# Antibody Recognition of a Dehydratase: Heavy- and Light-Chain Mutations

The target is a 3-hydroxylacyl-ACP dehydratase from Myxococcia.

Target sequence: MTDFPPISVLVPHQEPMVLLDRVLVWTPGRVECAFVVRNGERFVEDGLLAAPLTLEHMAQAVATCVGYEAYLDGRGMRVGMIVAIRKFSAFGSAKAVGDELIVRADRDRGNDVLSHFHCEVRDASELFTSATLTLLHSEGLVQKMSSPD

Starting antibody Fv, heavy and light chains, each numbered sequentially from its first residue: VH: DVQLQESGPSLVKPSQTLSLTCSVTGDPKGVYGVSWIRKFPGNRLEYMGFVITDDLAYYNPSLKSRISITRDTSKNQYYLDLNSVTTEDTATYYCANPSLRYWGQGTLVTVSA VL: DIVLTQSPATLSVTPGNSVSLSCRASQSVRENLHWYQQKSHESPRLLIKYANTRLSGIPSRFSGSGSGTDFTLSINSVETEDFGMYFCQQAHDIPFTFGGGTKLEIK

This is the structural model for those sequences.
Amino acid sequence: MTDFPPISVLVPHQEPMVLLDRVLVWTPGRVECAFVVRNGERFVEDGLLAAPLTLEHMAQAVATCVGYEAYLDGRGMRVGMIVAIRKFSAFGSAKAVGDELIVRADRDRGNDVLSHFHCEVRDASELFTSATLTLLHSEGLVQKMSSPD
Amino acid sequence: DVQLQESGPSLVKPSQTLSLTCSVTGDPKGVYGVSWIRKFPGNRLEYMGFVITDDLAYYNPSLKSRISITRDTSKNQYYLDLNSVTTEDTATYYCANPSLRYWGQGTLVTVSA
Amino acid sequence: DIVLTQSPATLSVTPGNSVSLSCRASQSVRENLHWYQQKSHESPRLLIKYANTRLSGIPSRFSGSGSGTDFTLSINSVETEDFGMYFCQQAHDIPFTFGGGTKLEIK
């Protein structure tokens, strides 16, 4: 039904910092994305993805959620910045290279200035991590998240 | 091998800002963020916060708005700023990678008039 | 905040004997409990992650067990190099927290 564009055109991040592989589902205020834990990725140590590091995957899902809305409207990319991690919980141990995970971001509430997103990362149906992230929208200049040199 | 090293002043006066640097070397693939931890006299450890890639930062609420953790990717350096310090901020300060597997040697900071 | 209570505060042992160190959490942290060793004038060293997973290079005499709220670090046949402080740390919920430590010292 829906062929989503590559996440790299939906988020301000530059390779190799794009950590999500593809969009699975999008509706206004909600997105699901997939990724596979790969050896040699930034957040993998000894073949394992540590649970707190999934906060970056969650942040990129939030960016994808708002970026796809702008993409559909033909407007420029929406720029925002995660300004707070309000909650974070880990429900399992680290995930291994080769695991496919689903990250979901749901806008809980917000306005044109500030939005709160409930985020989850799942291994199949099993919850791995959850968080509440706060996005500051920009009405003017918001510095794009920097790429590593 | 990843190596982290703290640097900065060993003595800070009350009400000033404590500023520390964590320099990361030894593994160009390795450290994609830094955690800051401090050890008070009496062996109490406190997790202060972290910054990971894309400048996503978390701060322990016990430090409220006094703390800032930032980075300069061009220098492989990470920074801790703690505002409005008191004698209760006297501690050994460590930087570590996000998994807390690799730690710096620590730097003792004394807050005293 | 999740409080981690370590006991005993000090444990005196003759080298060659075995010991167990306790860490109790004020609420469930599932398996997200890690153990560190800190010797005098050194930084902390991660020994066990996720309650029972020993890091590469850590001697097999160290083992971890437990889940939920009650955790144990076991050292079989303590060696002189093992004396120092031991801390547990939870990474289940922010803020992440450490236990107060157990000092392992020579009897």
């Amino acid at each position: 039904m829906t062929d989503f564009p590559p996440i790299s055109v939906l988020v301000p991040h530059q390779e190799p910092m794009v950590l999500l592989d593809r969009v699975l589902v999008w509706t206004p205020g909600r997105v699901e994305c997939a990724f596979v834990v790969r050896n040699g990725e930034r957040f993998v140590e000894d073949g394992l993805l540590a649970a707190p590091l999934t906060l970056e995957h969650m942040a990129q899902a939030v960016a994808t959620c708002v970026g796809y809305e702008a993409y559909l409207d033909g407007r420029g990319m929406r720029v925002g910045m995660i300004v707070a991690i309000r909650k974070f919980s880990a429900f399992g141990s680290a995930k291994a290279v080769g695991d496919e995970l689903i990250v979901r971001a749901d806008r809980d509430r917000g306005n044109d200035v500030l939005s709160h997103f409930h985020c989850e990362v799942r291994d199949a149906s099993e919850l791995f991590t959850s968080a509440t992230l706060t996005l500051l929208h920009s009405e003017g200049l918001v510095q794009k998240m920097s790429s590593p040199d | 091998d990843v190596q982290l090293q703290e640097s900065g002043p060993s003595l800070v006066k009350p009400s000033q800002t404590l500023s520390l640097t964590c320099s990361v070397t030894g593994d160009p693939k390795g450290v994609y963020g830094v955690s800051w931890i401090r050890k008070f006299p009496g062996n109490r450890l406190e997790y202060m916060g972290f910054v990971i890639t894309d400048d996503l930062a978390y701060y322990n609420p016990s430090l409220k708005s006094r703390i800032s953790i930032t980075r300069d990717t061009s220098k492989n350096q990470y920074y801790l700023d703690l505002n409005s310090v008191t004698t209760e901020d006297t501690a050994t300060y460590y930087c570590a990678n996000p998994s807390l597997r690799y730690w710096g040697q620590g730097t003792l900071v004394t807050v005293s008039a | 905040d999740i409080v981690l209570t370590q006991s005993p505060a000090t444990l005196s042992v003759t080298p060659g004997n075995s010991v167990s160190l306790s860490c109790r959490a004020s609420q469930s942290v599932r398996e997200n409990l890690h153990w560190y060793q800190q010797k005098s004038h050194e930084s902390p060293r991660l020994l066990i992650k996720y309650a029972n997973t020993r890091l590469s290079g850590i001697p097999s005499r160290f083992s971890g067990s437990g889940s939920g709220t009650d955790f144990t670090l076991s050292i079989n046949s303590v060696e002189t190099e093992d004396f120092g402080m031991y801390f547990c740390q939870q990474a289940h919920d922010i803020p992440f927290t450490f236990g107060g430590g157990t000092k392992l010292e020579i009897k």

All structures and binding outcomes here were computed by a structure prediction model; none was measured in an assay.

## Trial 1: arginine in place of heavy Asp55, phenylalanine in place of heavy Leu56, phenylalanine in place of light Tyr50

With these three mutations in place, binding to the target was predicted to be much weaker than for the reference, meaning the best design so far, here the starting one. The reference was kept.

Heavy Leu56, in CDR-H2, had packed against target Leu55, Ile82 and Ile85. Light Tyr50, in CDR-L2, had rested on target Ser93 and Ala94, while heavy Asp55 had no steady partner. The model could not place the variant reliably, so there were no new contacts to read. Phenylalanine is bulkier than leucine and may have crowded the greasy patch at 56, but the three changes were not separated.

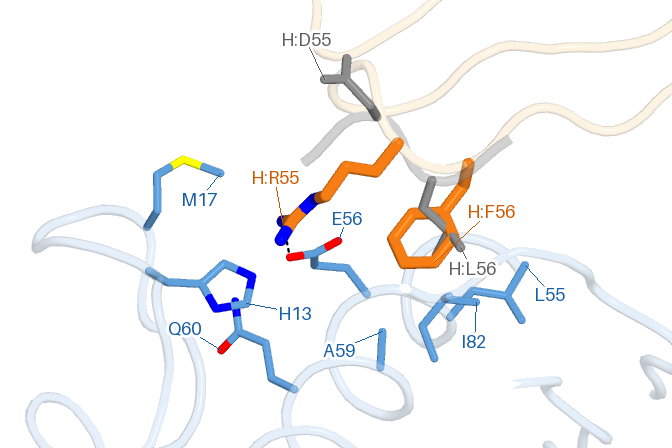
Close-up of phenylalanine in place of heavy Leu56 and arginine in place of heavy Asp55, with the old side chains gray, the new ones orange and target residues, including Leu55, Glu56 and Ile82, blue. Each close-up shows one of several predicted models, with close polar atoms joined by dashes; the text follows the consensus of the predictions, so the two can differ.

## Trial 2: isoleucine in place of heavy Tyr58, leucine in place of heavy Asn97

This trial looked at isoleucine for heavy Tyr58 and leucine for heavy Asn97. Predicted call: a large reduction in binding. The reference did not change.

Tyr58, in CDR-H2, had packed on target Ile85, and Asn97, in CDR-H3, had hydrogen-bonded to target Glu45. No dependable placement emerged for the variant. Leucine's side chain cannot form a hydrogen bond, so losing the link to Glu45 may have contributed, though the pair was tested only together.

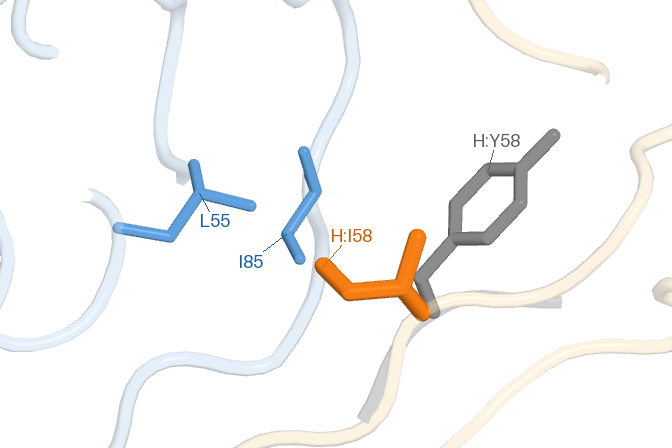
Close-up of isoleucine in place of heavy Tyr58, laid onto the earlier design's pose, with target Leu55 and Ile85.

## Trial 3: valine in place of heavy Asp54, proline in place of heavy Leu56

Were valine at heavy 54 and proline at heavy 56 adopted, the target was predicted to be held much more weakly. The reference stood.

Asp54, in CDR-H2, had touched and hydrogen-bonded to target His13, but its negative charge also sat close to target Glu56. Leu56 had filled the greasy patch formed by target Leu55, Ile82 and Ile85. The model gave no trustworthy position for the variant. Proline's rigid ring may have been a poor substitute for flexible leucine, but the share owed to each mutation is unknown.

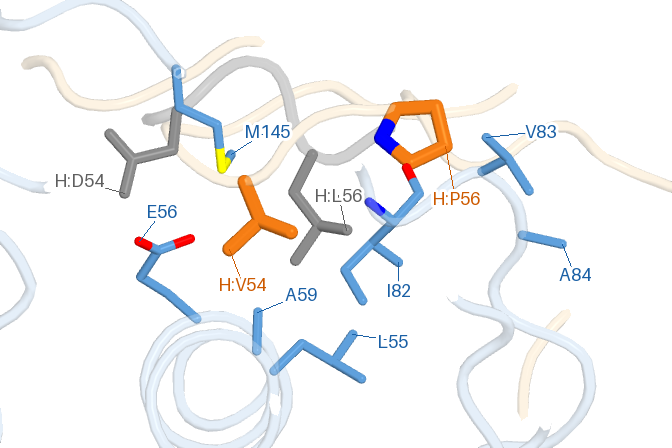
Close-up of proline in place of heavy Leu56 and valine in place of heavy Asp54, laid onto the earlier design's pose, with target residues including Leu55, Glu56 and Ile82.

## Trial 4: lysine in place of heavy Ile52, isoleucine in place of heavy Asp54

With lysine at heavy 52 and isoleucine at heavy 54, binding was predicted to be much weaker than for the reference, which was retained.

Ile52, in CDR-H2, had packed against target Glu56, and Asp54 had held target His13. Once more, the variant's position was too uncertain to interpret. A positive lysine might have been expected to attract negative Glu56, so the known contacts do not explain the size of the loss.

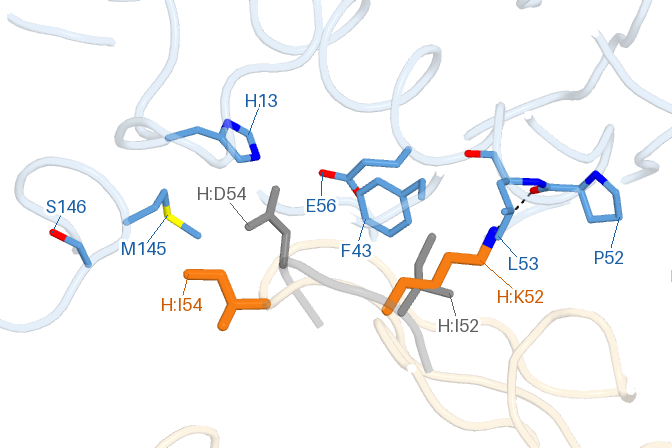
Close-up of isoleucine in place of heavy Asp54 and lysine in place of heavy Ile52, with target residues including His13, Leu53 and Glu56.

## Trial 5: arginine in place of heavy Asp54, threonine in place of heavy Ala57

This trial looked at arginine for heavy Asp54 and threonine for heavy Ala57. Predicted call: enhanced binding. This double mutant became the new reference.

Arg54 gave up Asp54's hydrogen bond to target His13, but packed on target Met145 and paired backbone to backbone with target Asp149. Residue 57 only grazed target Ile85 before and after. Nearby, heavy Arg71, a framework residue, gained a salt bridge with Asp149, and heavy Tyr32 reached target Met17; light Tyr50 lost its packing on Ser93. Replacing a negative charge with a positive one near acidic Glu56 probably eased repulsion, although threonine's share was not isolated.

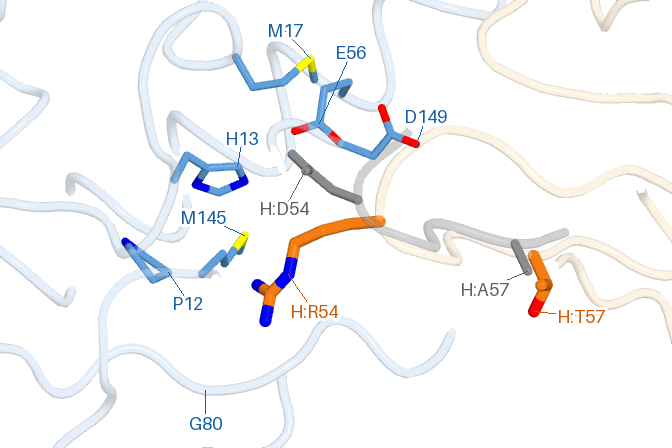
Close-up of arginine in place of heavy Asp54 and threonine in place of heavy Ala57, with target residues including His13, Glu56, Met145 and Asp149.

## Trial 6: leucine in place of heavy Gly33, isoleucine in place of heavy Pro98

Were leucine at heavy 33 and isoleucine at heavy 98 adopted, the target was predicted to be held more tightly. Both were carried forward in the new reference.

Gly33, in CDR-H1, had made no steady contact; Leu33 packed on target Phe43 and Leu53. In CDR-H3, Pro98 had touched Leu53 alone, whereas Ile98 covered target Pro52 as well. Heavy Tyr32 left Met17, Arg42 and Phe43 for target Glu45 and a hydrogen bond to Asp46. The extra nonpolar contact probably helped, with the credit shared between the two mutations.

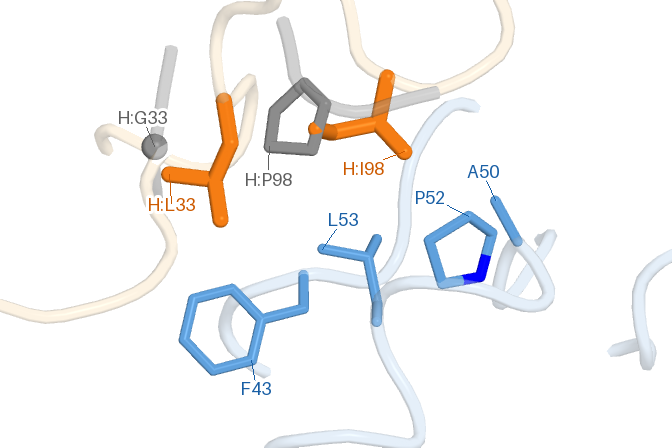
Close-up of isoleucine in place of heavy Pro98 and leucine in place of heavy Gly33, with target Phe43, Ala50, Pro52 and Leu53.

## Trial 7: tyrosine in place of heavy Leu56, tryptophan in place of light Arg30, aspartate in place of light Tyr50

With these three mutations in place, binding was predicted to be much weaker than for the reference, which stayed put.

Tyr56 kept contact with target Glu56 and Ile82 and added Ala59, but lost Leu55 and Ile85. In CDR-L1, Trp30 still packed on target Phe91 without Arg30's hydrogen bond to that residue's backbone. Light Asp50 kept touching Ser93 and hydrogen-bonded to it. Tyrosine is larger and more polar than leucine, which may have suited the greasy patch poorly; still, many contacts survived, so they explain the large drop only in part.

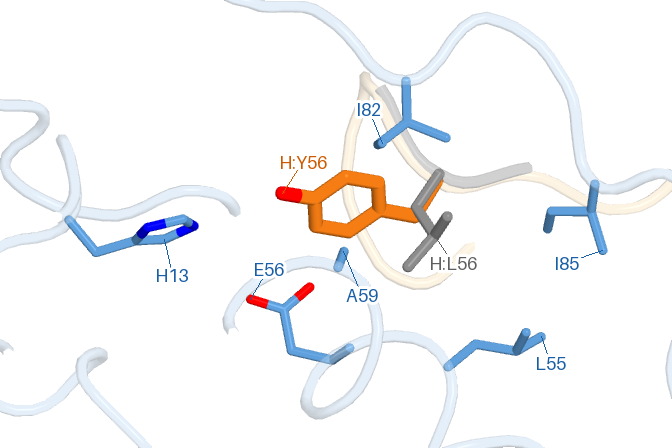
Close-up of tyrosine in place of heavy Leu56, with target residues including Leu55, Glu56, Ile82 and Ile85.

## Trial 8: phenylalanine in place of heavy Thr53, alanine in place of light Asn32

This trial looked at phenylalanine for heavy Thr53 and alanine for light Asn32. Predicted call: a large reduction in binding. The reference was unchanged.

Thr53, in CDR-H2, had only brushed target Glu56, while Phe53 packed on target His13, Met17 and Asp149. Light Asn32, in CDR-L1, had lightly touched target Ala90 and Gly92; alanine reached neither steadily. Heavy Leu33 also lost Leu53, and light Tyr50 its hydrogen bond to the backbone of Ala94. The larger phenylalanine may have disturbed its surroundings, but the contacts do not settle the matter.

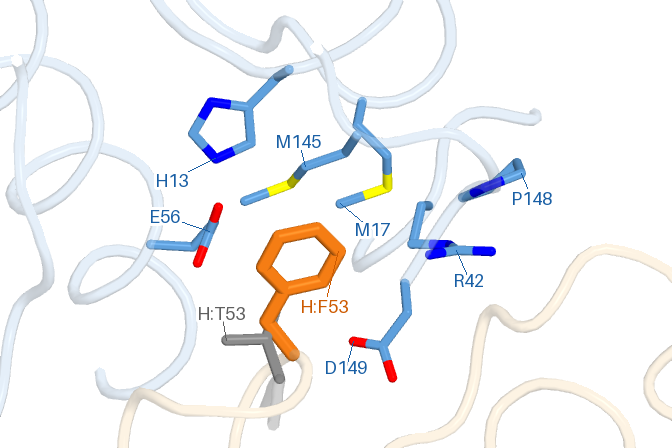
Close-up of phenylalanine in place of heavy Thr53, with target residues including His13, Met17, Glu56 and Asp149.

## Trial 9: phenylalanine in place of heavy Lys29, isoleucine in place of heavy Leu56, threonine in place of heavy Ser99

Were these three heavy-chain mutations adopted, the target was predicted to be held more tightly. The triple mutant became the new reference.

Lys29, in CDR-H1, had merely grazed target Gly40; Phe29 packed on Glu45. Ile56 kept Ile82 and Ile85 and gained Ala84, while releasing Leu55 and Glu56. Residue 99, in CDR-H3, made only light contacts either way. The whole pose shifted: heavy Phe50 and Ile52 now packed on Ile85, while Tyr32 lost Glu45 and Asp46. Isoleucine matches leucine in size and greasiness, which probably let it serve at 56, but no single mutation can claim the gain.

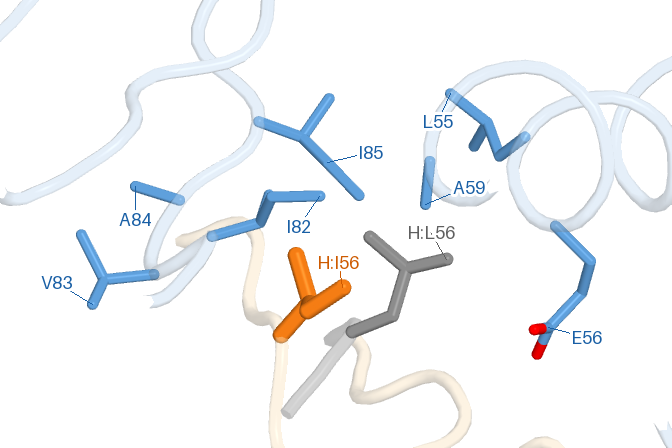
Close-up of isoleucine in place of heavy Leu56, with target residues including Leu55, Ile82, Ala84 and Ile85.

## Trial 10: aspartate in place of heavy Gly30, phenylalanine in place of light Tyr50

With aspartate at heavy 30 and phenylalanine at light 50, binding was predicted to be about the same as for the reference, which was kept.

Gly30, in CDR-H1, had just skimmed target Arg42 and Phe43, and Asp30 made no steady contact. Light Tyr50 had packed on Ser93 and hydrogen-bonded to its backbone. Phe50 lost that bond but packed on both Ser93 and Ala94, a trade that may have roughly balanced.

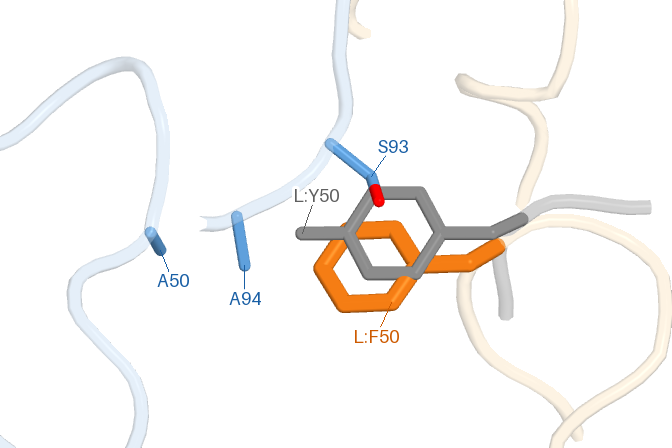
Close-up of phenylalanine in place of light Tyr50, with target Ala50, Ser93 and Ala94.

## Trial 11: leucine in place of light Arg30, aspartate in place of light Ile94

This trial looked at leucine for light Arg30 and aspartate for light Ile94. Predicted call: a large reduction in binding. The reference remained in place.

Leu30 packed on target Phe91 just as Arg30 had. Ile94, in CDR-L3, had packed on target Lys87 and Phe88; Asp94 lost that packing, though it kept the backbone pairing with Phe88 and added a side-chain hydrogen bond to the same backbone. The pose shifted, and heavy Phe50 lost Ile85. A charged side chain is a poor match for greasy Phe88, so Asp94 is the likelier culprit, though not a proven one.

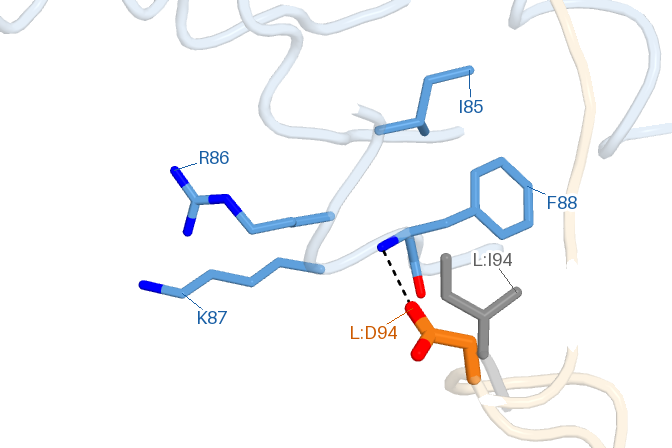
Close-up of aspartate in place of light Ile94, with target Ile85, Arg86, Lys87 and Phe88.

## Trial 12: isoleucine in place of heavy Thr53, serine in place of heavy Thr57, glycine in place of light Ile94

Were these three mutations adopted, the target was predicted to be held much more weakly. The reference held its place.

In the reference, Thr53 packed on target Met17 and Glu56 and hydrogen-bonded to Glu56 through both backbone and side chain. Thr57 paired backbone to backbone with target Val83 and Ile85, and light Ile94 covered Lys87 and Phe88. The variant had no reliable placement. Glycine has no side chain with which to cover Phe88, a plausible cause, but the other two changes may have mattered too.

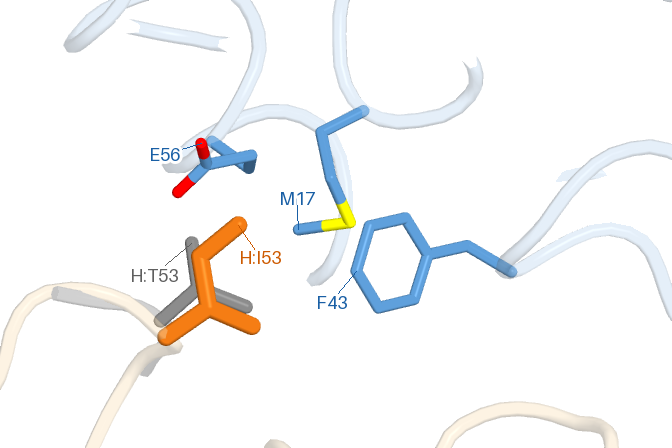
Close-up of isoleucine in place of heavy Thr53, with target Met17, Phe43 and Glu56.

## Trial 13: isoleucine in place of heavy Leu33, aspartate in place of heavy Tyr58

With isoleucine at heavy 33 and aspartate at heavy 58, binding was predicted to be much weaker than for the reference, which was not replaced.

Ile33 still packed on target Phe43 and Leu53 and gained a backbone hydrogen bond to Glu45, but lost Glu56. Tyr58 had packed on Ile85; Asp58 touched nothing steadily. In the shifted pose, heavy Phe50 lost Ile85 and Ile52 lost Leu55 and Glu56. Small, charged aspartate probably could not replace an aromatic ring against Ile85, though the two mutations came together.

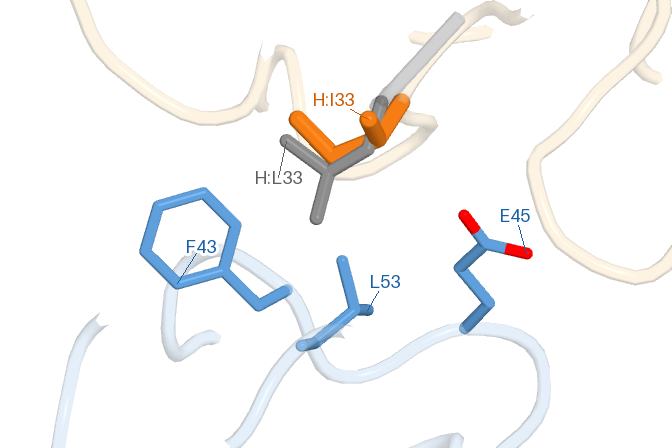
Close-up of isoleucine in place of heavy Leu33, with the old binder laid onto the new pose and target Phe43, Glu45 and Leu53.

## Trial 14: histidine in place of heavy Phe29, isoleucine in place of light His92, tryptophan in place of light Asp93

This trial looked at histidine for heavy Phe29, isoleucine for light His92 and tryptophan for light Asp93. Predicted call: a large reduction in binding. The reference stayed.

Phe29 had packed on target Glu45. In CDR-L3, His92 had paired backbone to backbone with target Ala90, and Asp93 had hydrogen-bonded to target Ser89. The variant could not be placed with confidence. Tryptophan is far larger than aspartate and may not have fitted beside Ser89, but the trial cannot separate the three.

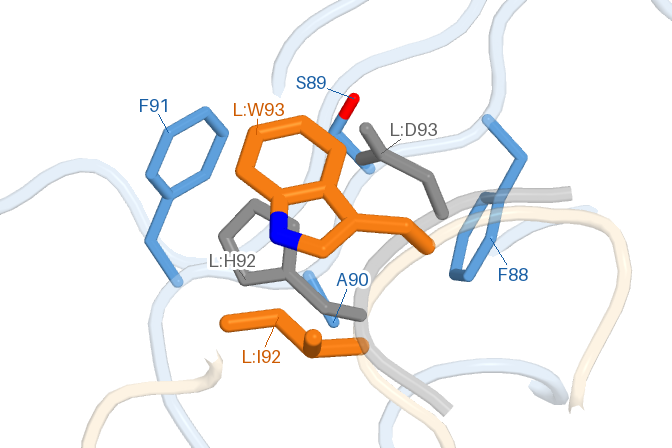
Close-up of isoleucine in place of light His92 and tryptophan in place of light Asp93, with target Phe88, Ser89, Ala90 and Phe91.

## The final design

The overall best was the reference set in Trial 9, predicted to bind much more strongly than the starting design.

Final sequence: VH: DVQLQESGPSLVKPSQTLSLTCSVTGDPFGVYLVSWIRKFPGNRLEYMGFVITRDITYYNPSLKSRISITRDTSKNQYYLDLNSVTTEDTATYYCANITLRYWGQGTLVTVSA VL: DIVLTQSPATLSVTPGNSVSLSCRASQSVRENLHWYQQKSHESPRLLIKYANTRLSGIPSRFSGSGSGTDFTLSINSVETEDFGMYFCQQAHDIPFTFGGGTKLEIK

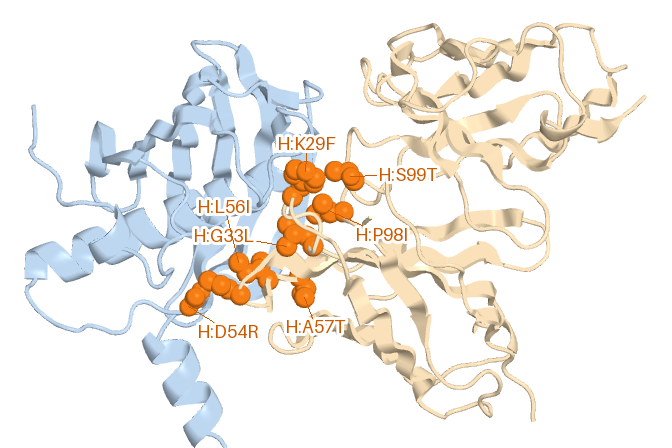
The whole final complex, with the target pale blue, the binder pale orange and the side chains that differ from the start shown as orange spheres.

## What this target wants from a binder

The predictions favor a greasy heavy-chain surface. Phe50, Ile52, Ile56 and Tyr58 cover target Leu55, Ile82, Ala84 and Ile85, while Leu33 and Ile98 cover Phe43, Pro52 and Leu53. At 56, leucine and isoleucine served, whereas designs with phenylalanine, tyrosine or proline fared much worse, always alongside other changes. At 58, tyrosine is the safer choice: both designs that replaced it lost heavily.

Around the greasy center, polarity and charge matter. Arginine at heavy 54 suits the neighborhood of Glu56 better than aspartate, and heavy Arg101 forms a salt bridge with Glu45 and Asp46. Threonine at 53 hydrogen-bonds to Glu56, and designs with phenylalanine or isoleucine there did poorly.

On the light chain, the predictions favor keeping Ile94 against Lys87 and Phe88, since designs with aspartate or glycine there lost much. Asn32, His92 and Asp93 hydrogen-bond along the strand at Ser89 and Ala90 and are best left alone. Position 50 seems more forgiving, as phenylalanine roughly matched tyrosine in Trial 10.

What to avoid, then, is charge facing the greasy patches, bulk at heavy 56, and loss of the polar links at the edges. Because every trial combined mutations, these remain well-supported suspicions; testing the changes singly would sharpen them.